# A nanobody against a DUF2513 domain-containing protein

An arginine in a surface loop is the landmark of this site on a DUF2513 domain-containing protein from Gammaproteobacteria. Around it lie two helices and an exposed strand edge. All structures and binding effects described here are computer predictions, and none has been measured.

Target sequence: MKIDHDYLKGLLEAFEDSGEPQTNIKLLLAQGYDYRTPEFLFHMRLLADRYLISRTNGGMGFGFSEASDSGGSWAVMPLRLTADGHDFLETMRNKEVWNTVKTGFKDASIGTLVDVSKRLFDGYVQKKIDGLLEQ

Starting nanobody: QVQLVETGGGLVQAGGSLRLSCAASGNTFILLDMGWFRQAPGKQRELVAAIPPKGWKLYADSVKGRFTISRDNTKGSVYLQMNSLKPEDTAVYYCAATRAPEDEDDYDYWGRGTQVTVSS

Predicted starting complex, target first:
Amino acid sequence: MKIDHDYLKGLLEAFEDSGEPQTNIKLLLAQGYDYRTPEFLFHMRLLADRYLISRTNGGMGFGFSEASDSGGSWAVMPLRLTADGHDFLETMRNKEVWNTVKTGFKDASIGTLVDVSKRLFDGYVQKKIDGLLEQ
Amino acid sequence: QVQLVETGGGLVQAGGSLRLSCAASGNTFILLDMGWFRQAPGKQRELVAAIPPKGWKLYADSVKGRFTISRDNTKGSVYLQMNSLKPEDTAVYYCAATRAPEDEDDYDYWGRGTQVTVSS
Repeated sequence: MKIDHDYLKGLLEAFEDSGEPQTNIKLLLAQGYDYRTPEFLFHMRLLADRYLISRTNGGMGFGFSEASDSGGSWAVMPLRLTADGHDFLETMRNKEVWNTVKTGFKDASIGTLVDVSKRLFDGYVQKKIDGLLEQ
Repeated sequence: QVQLVETGGGLVQAGGSLRLSCAASGNTFILLDMGWFRQAPGKQRELVAAIPPKGWKLYADSVKGRFTISRDNTKGSVYLQMNSLKPEDTAVYYCAATRAPEDEDDYDYWGRGTQVTVSS
């Protein structure tokens, strides 16, 4: 399964859109992110592998377990967007940055997407800082 | 129209096991999301486990690894195997069903419930 960039961004936004400092897969389902689908599991694993999301108690995992007898299951547990997750989402909100990432790095790994997005965004911020300091 | 009847509740000592069964009437069982909920006195009803027609099962964090939900589409039944029971598992357990589980607290059909009591 390939990364769906719009799905990834929307899923991170769903974490942020919680009215509480945390969310869970029941609330994500209500926002259209269906835990029963392979696409949800795929993107959640990518976010967890890069520590863009975590459990609120600092524990490992994100609620999905493989069973020895037939596949997997979800536990409903409190999850949050980490500081790194918020930083990545911030880069995606810059249309120039995100459009460059989606077109120029569309087949890149999650790690490359995070790294490239950060580098492009840092360049944007540096130009903005330079402009403010020249006043 | 769907009718749900729970069986298998009772009194058990801590560390023990029970198996709850829910018989569903009607021809649409294979299309339904089935769930077990529980309510202790003075508490809000909470989801325990859910099993969709297709896709992954769902468990409350407090029961994951101890409870197992399963379904038999031929018999039109859903089951909850409860192992390593604790006094805090004491509640009335409800079988529930819905076609559209966008709000898991708003299931369309509910059973009458079966009492589970776990003594220390």

Numbering is sequential along each chain, without an antibody scheme. At the start, the target's arginine, R36, forms a salt bridge with binder D33 and packs against binder P52 and W56. Binder K57 and Y59 make backbone hydrogen bonds to the target's strand. Each variant is compared with the reference, the best design up to that point.

## The CDR3 and CDR2 loops

Does P101D qualify as an improvement? It doesn't; predicted binding is flat. In CDR3, binder P101 only grazes target L29 and R36. Aspartate might pair with that arginine, but it finds no stable partner, and binder E104 loses its contact with target K26. The starting design remains the reference.

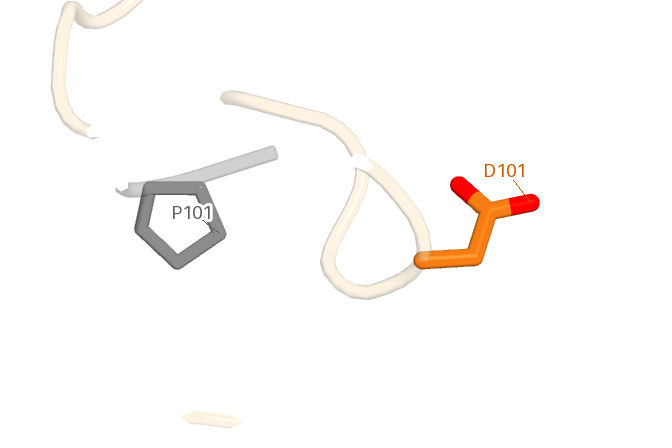
P101D, with the old side chain gray and the new one orange; target residues, blue in these close-ups, are too distant to appear here. Each close-up shows one of several predicted models, with close polar atoms joined by dashes; the description keeps to bonds found in a majority of the models.

With W56S and Y59P together, does binding drop? Yes, it is predicted to drop, and the variant cannot be placed reliably on the target. In CDR2, binder W56 lies against target R36, L41, F64, G71, G72 and W74, a surface too broad for serine to cover. Binder Y59 hydrogen bonds to the backbone of target W74 and V76, and proline lacks the amide hydrogen such pairing uses. Either change could be responsible.

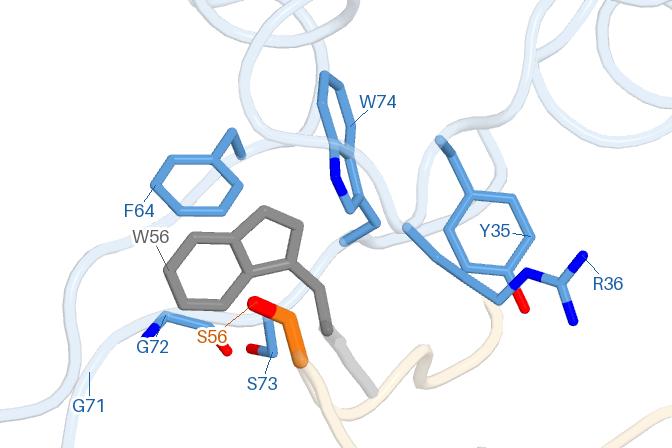
W56S among target R36, F64, G72 and W74.

Is binding impaired by K54W with W56T? Yes, the prediction is weaker binding, again with no dependable docking position. Binder K54 only brushes target R36, so it has little contact to lose, though tryptophan adds bulk there. The likelier problem is that threonine leaves most of the W56 pocket empty.

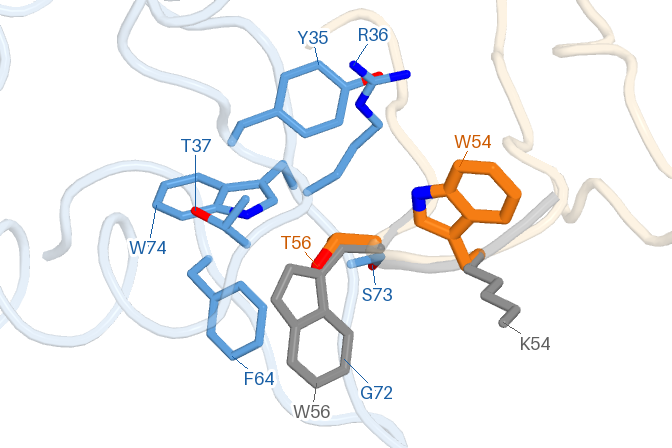
W56T and K54W near target Y35, R36, F64 and W74.

Does E104L earn a place in the design? It does; predicted binding goes up. Binder E104 in CDR3 packs against target K26 alone, whereas leucine also reaches L29 and Y35. Despite the lysine's charge, this patch seems to suit a nonpolar side chain, which can lie along the lysine's hydrocarbon stem. Binder P101 also gains a backbone hydrogen bond to target R36, while binder L58 loses contact with target W74. This variant becomes the reference.

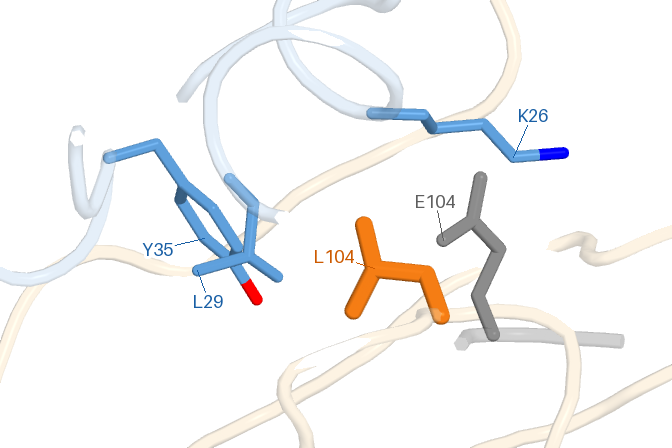
E104L beside target K26, L29 and Y35.

Does binding fall with W56M? Yes, it falls in the model. Methionine keeps the contacts with target L41, F64, G72 and W74 but loses R36 and G71, and the hydrogen bond from binder P101 to target R36 disappears. Being hydrophobic is apparently not enough here: a flat ring probably lies better against an arginine and a glycine backbone.

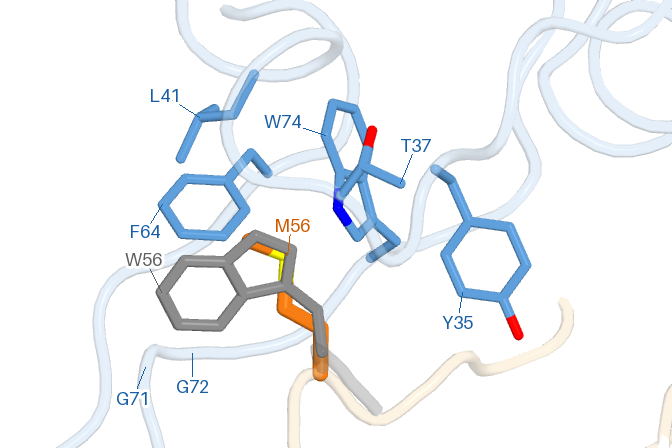
W56M among target L41, F64, G71, G72 and W74.

## The strand edge and the patch around target Y35

Do G55W, Y59W and L104Y together impair binding? Yes, severely by prediction, and no convincing complex forms. All three enlarge a binder residue: G55 at the fringe of target R36, Y59 against target S73, and L104 against target K26, L29 and Y35. Crowding is plausible, as is strain from replacing a flexible glycine, but the causes cannot be separated.

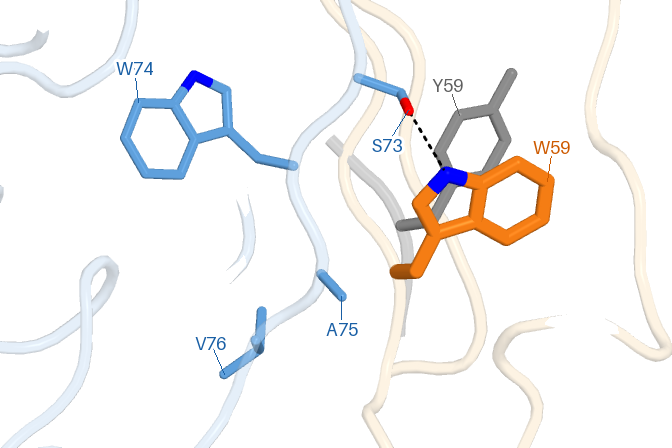
Y59W along target S73, W74, A75 and V76.

Does the combination of L58M, A100I and L104V count as a gain? It doesn't; computed binding goes down sharply. Methionine at binder 58 keeps leucine's contacts with target I25, Y35 and V76 and adds K26. Isoleucine at 100 loses alanine's faint contact with target R36, the shorter valine at 104 no longer reaches target Y35, and binder P101 loses its hydrogen bond. These losses may contribute, but they hardly explain so large a fall.

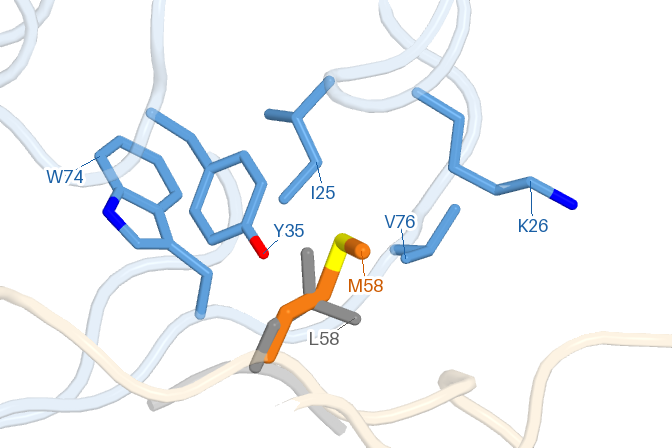
L58M near target I25, K26, Y35 and V76.

Does binding drop with L58H alone? Yes, the predicted drop is steep, and the binder's position becomes uncertain. Binder L58 nestles among target I25, Y35 and V76. Histidine probably fits this oily hollow poorly, since its polar ring would be buried without good hydrogen-bond partners.

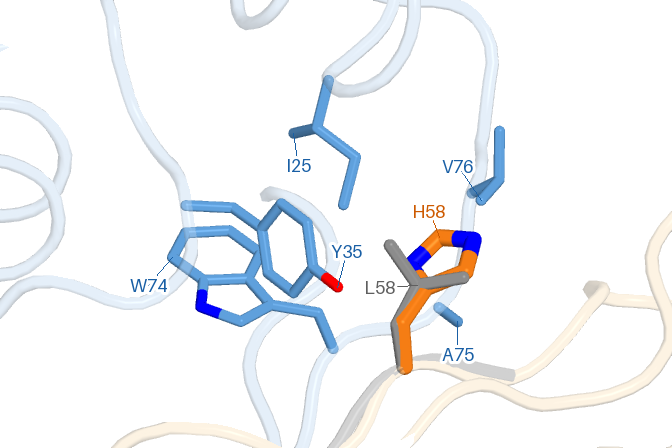
L58H among target I25, Y35 and V76.

Is binding impaired by Y59D, E102D and L104H? Yes, it is expected to weaken. Binder D59 hydrogen bonds to target S73 and keeps the backbone bond to W74, but loses the one to V76. Binder 102 stays peripheral, and H104 holds none of leucine's contacts. Binder K64 and P101 lose hydrogen bonds to target S65 and R36, respectively. New contacts from binder W56, K57 and D103 apparently do not make up for the lost packing and strand pairing.

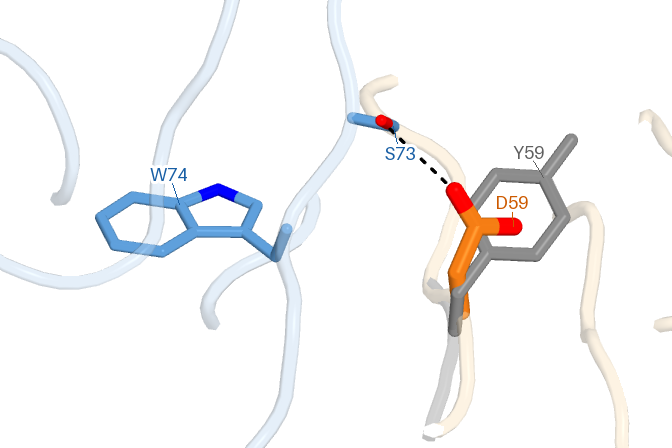
Y59D beside target S73 and W74.

## The pocket beside target R36 and its surroundings

Do W56Y and E102I together make the grade? They do; modelled binding goes up. Tyrosine at binder 56 keeps all of tryptophan's partners, adds target T37 and makes a backbone hydrogen bond with target R36, although binder P101 loses its own bond to that residue. Isoleucine at 102, like glutamate, only skims target L29 and A30. The contacts point to a better-seated ring at 56, but neither change is tested alone. This variant is the new reference.

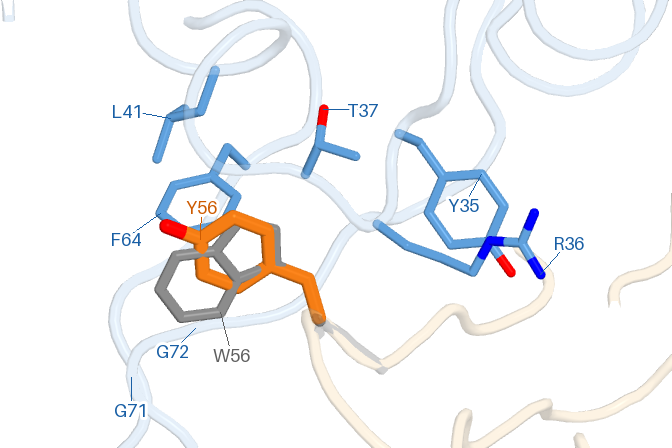
W56Y among target R36, T37, L41, F64 and G72.

Does I102F make binding drop? No, it holds steady in the prediction. Phenylalanine at binder 102 skims target L29 and A30 just as isoleucine does, suggesting that extra nonpolar bulk has little to grip here. The reference keeps I102.

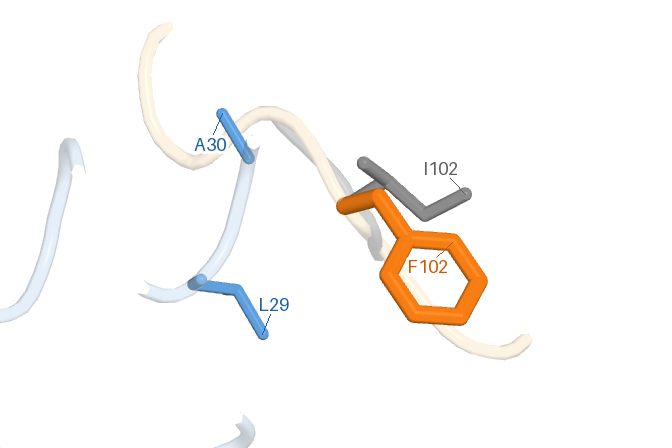
I102F near target L29 and A30.

Is binding impaired by Y56F? No, predicted binding is preserved. Phenylalanine at binder 56 retains the backbone hydrogen bond with target R36 and all of tyrosine's packing, and also touches target P38. The ring therefore seems to matter more than the hydroxyl. With no clear gain, Y56 stays.

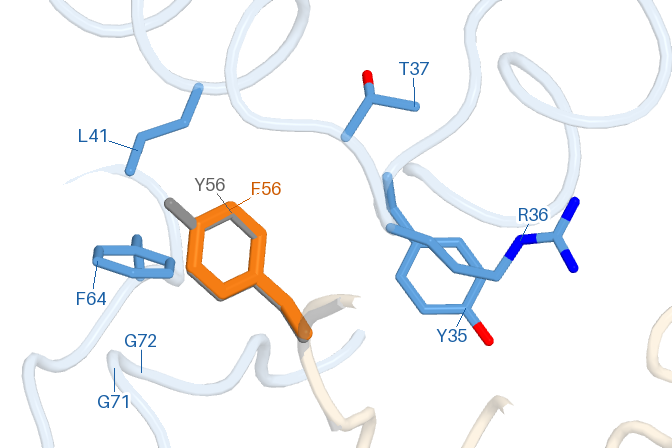
Y56F among target R36, T37, L41, F64 and G72.

Do P52A, Y56L and L104E qualify as a step forward? They don't; predicted binding falls a long way, with no trustworthy bound arrangement. Alanine replaces the binder proline that packs on target R36, leucine removes the ring from the pocket, and glutamate undoes the earlier change beside target L29 and Y35. The starting design docks with E104, so that reversal alone is unlikely to explain the result.

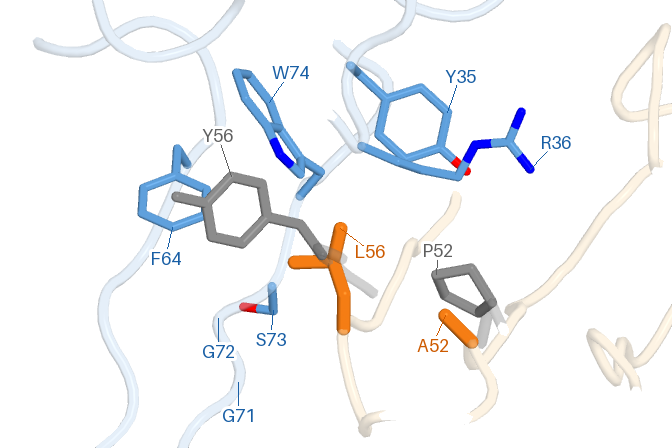
Y56L and P52A near target Y35, R36, F64 and W74.

Does binding drop with A50W? Yes, it plunges in the model, and the variant has no well-defined position on the target. Binder A50, at the base of CDR2, makes only slight contact with target Y35. That need not mean there is room to spare: tryptophan probably collides with Y35 or with neighbouring binder residues.

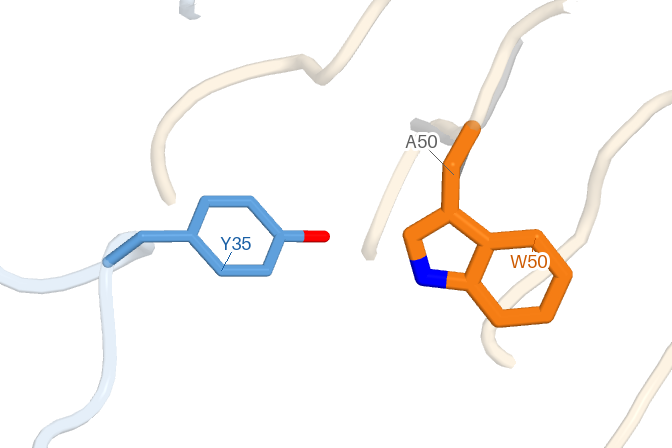
A50W beside target Y35.

Do K54S and Y56S impair binding? Yes, predicted binding is badly impaired, and the docking is again unreliable. Binder K54 is marginal to target R36, whereas Y56 spans the pocket from that arginine to target W74. Losing the ring is the likelier cause, in line with the other variants that lack one at 56.

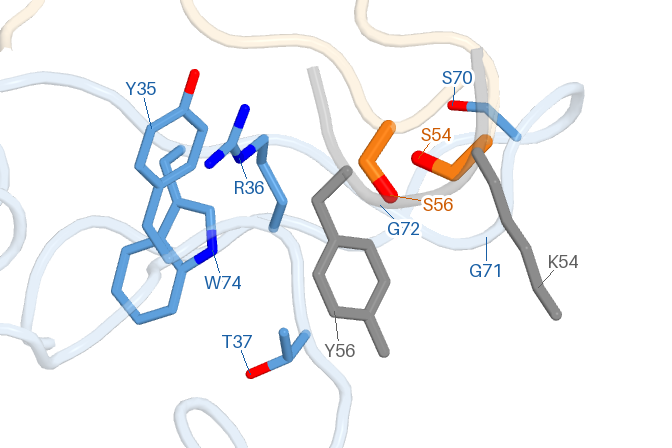
Y56S and K54S near target R36, T37, G71, G72 and W74.

## The rim of the interface

Are K57L, I102T and D106Y worth keeping? They are; computed binding goes up. Leucine at binder 57 keeps lysine's backbone hydrogen bond with target W74, adds one with G72 and packs on S73. Binder T102 makes a backbone hydrogen bond with target A30, while neither residue at 106 has a lasting target contact. Binder Y56 now reaches target P38, and binder P101 regains its bond to target R36. The new bonds all involve backbone, so the changes may help by settling the loops, though their shares are unknown. All three enter the reference.

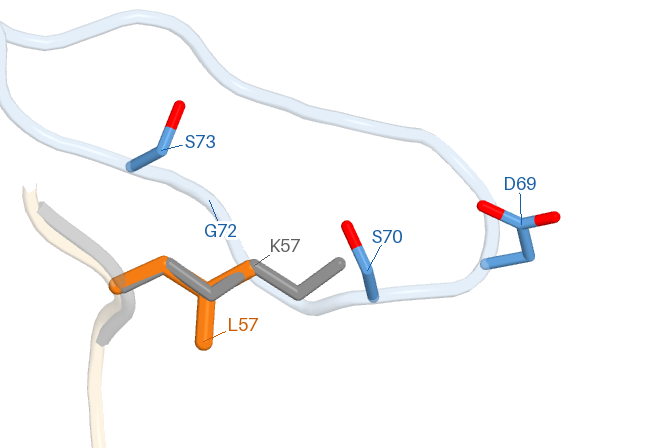
K57L beside target S70, G72 and S73.

With A100R, Y107F and D108A, does binding drop? No, it is predicted to climb. Arginine at binder 100 only grazes target R36, as alanine does, and binder 107 and 108 have no persistent target contact before or after. Framework residue D61 of the binder regains packing on target M77. The contacts do not explain the gain, which might come from the shape or charge of CDR3. These changes are also kept.

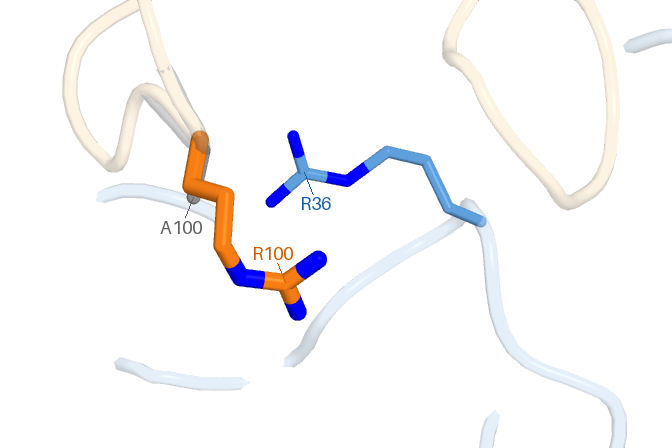
A100R near target R36.

## What the target wants

That last variant is the best overall, with a confidently modelled interface and far better predicted binding than the start. It carries W56Y, K57L, A100R, E102T, E104L, D106Y, Y107F and D108A.

Final nanobody: QVQLVETGGGLVQAGGSLRLSCAASGNTFILLDMGWFRQAPGKQRELVAAIPPKGYLLYADSVKGRFTISRDNTKGSVYLQMNSLKPEDTAVYYCAATRRPTDLDYFAYWGRGTQVTVSS

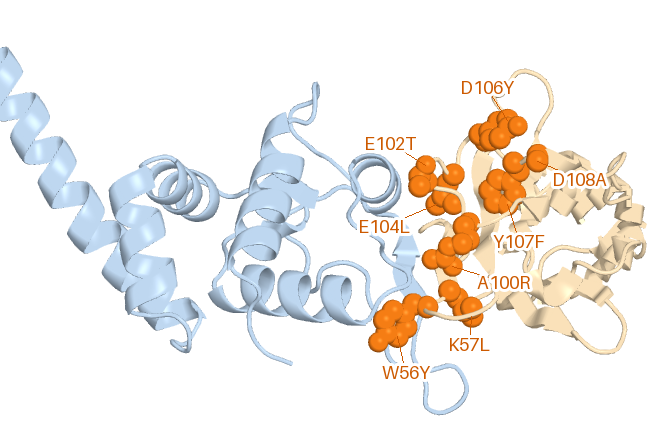
The final complex, with the target pale blue, the binder pale orange and the side chains that differ from the start as orange spheres.

The predictions favor an aromatic ring at binder 56, in the pocket formed by target R36, L41, F64, G71 and G72, with tyrosine and phenylalanine about equal. They favor leucine at binder 58, against target I25, Y35 and V76, and at 104, against target K26, L29 and Y35.

The best model also pairs the backbone of binder L57 and Y59 with target G72, W74 and V76, supported by hydrogen bonds from binder K64 to target S65 and S73. Binder D33 and D105 form salt bridges with target R36 and K26, respectively, though neither position is varied.

The predictions argue against a non-aromatic residue at binder 56, histidine at 58 and tryptophan at 50. Replacing Y59 or L104 also looks risky, although those replacements are tested only alongside other changes. Binder 101 and 102 appear more tolerant, and in the best model their hydrogen bonds to the target come from the backbone.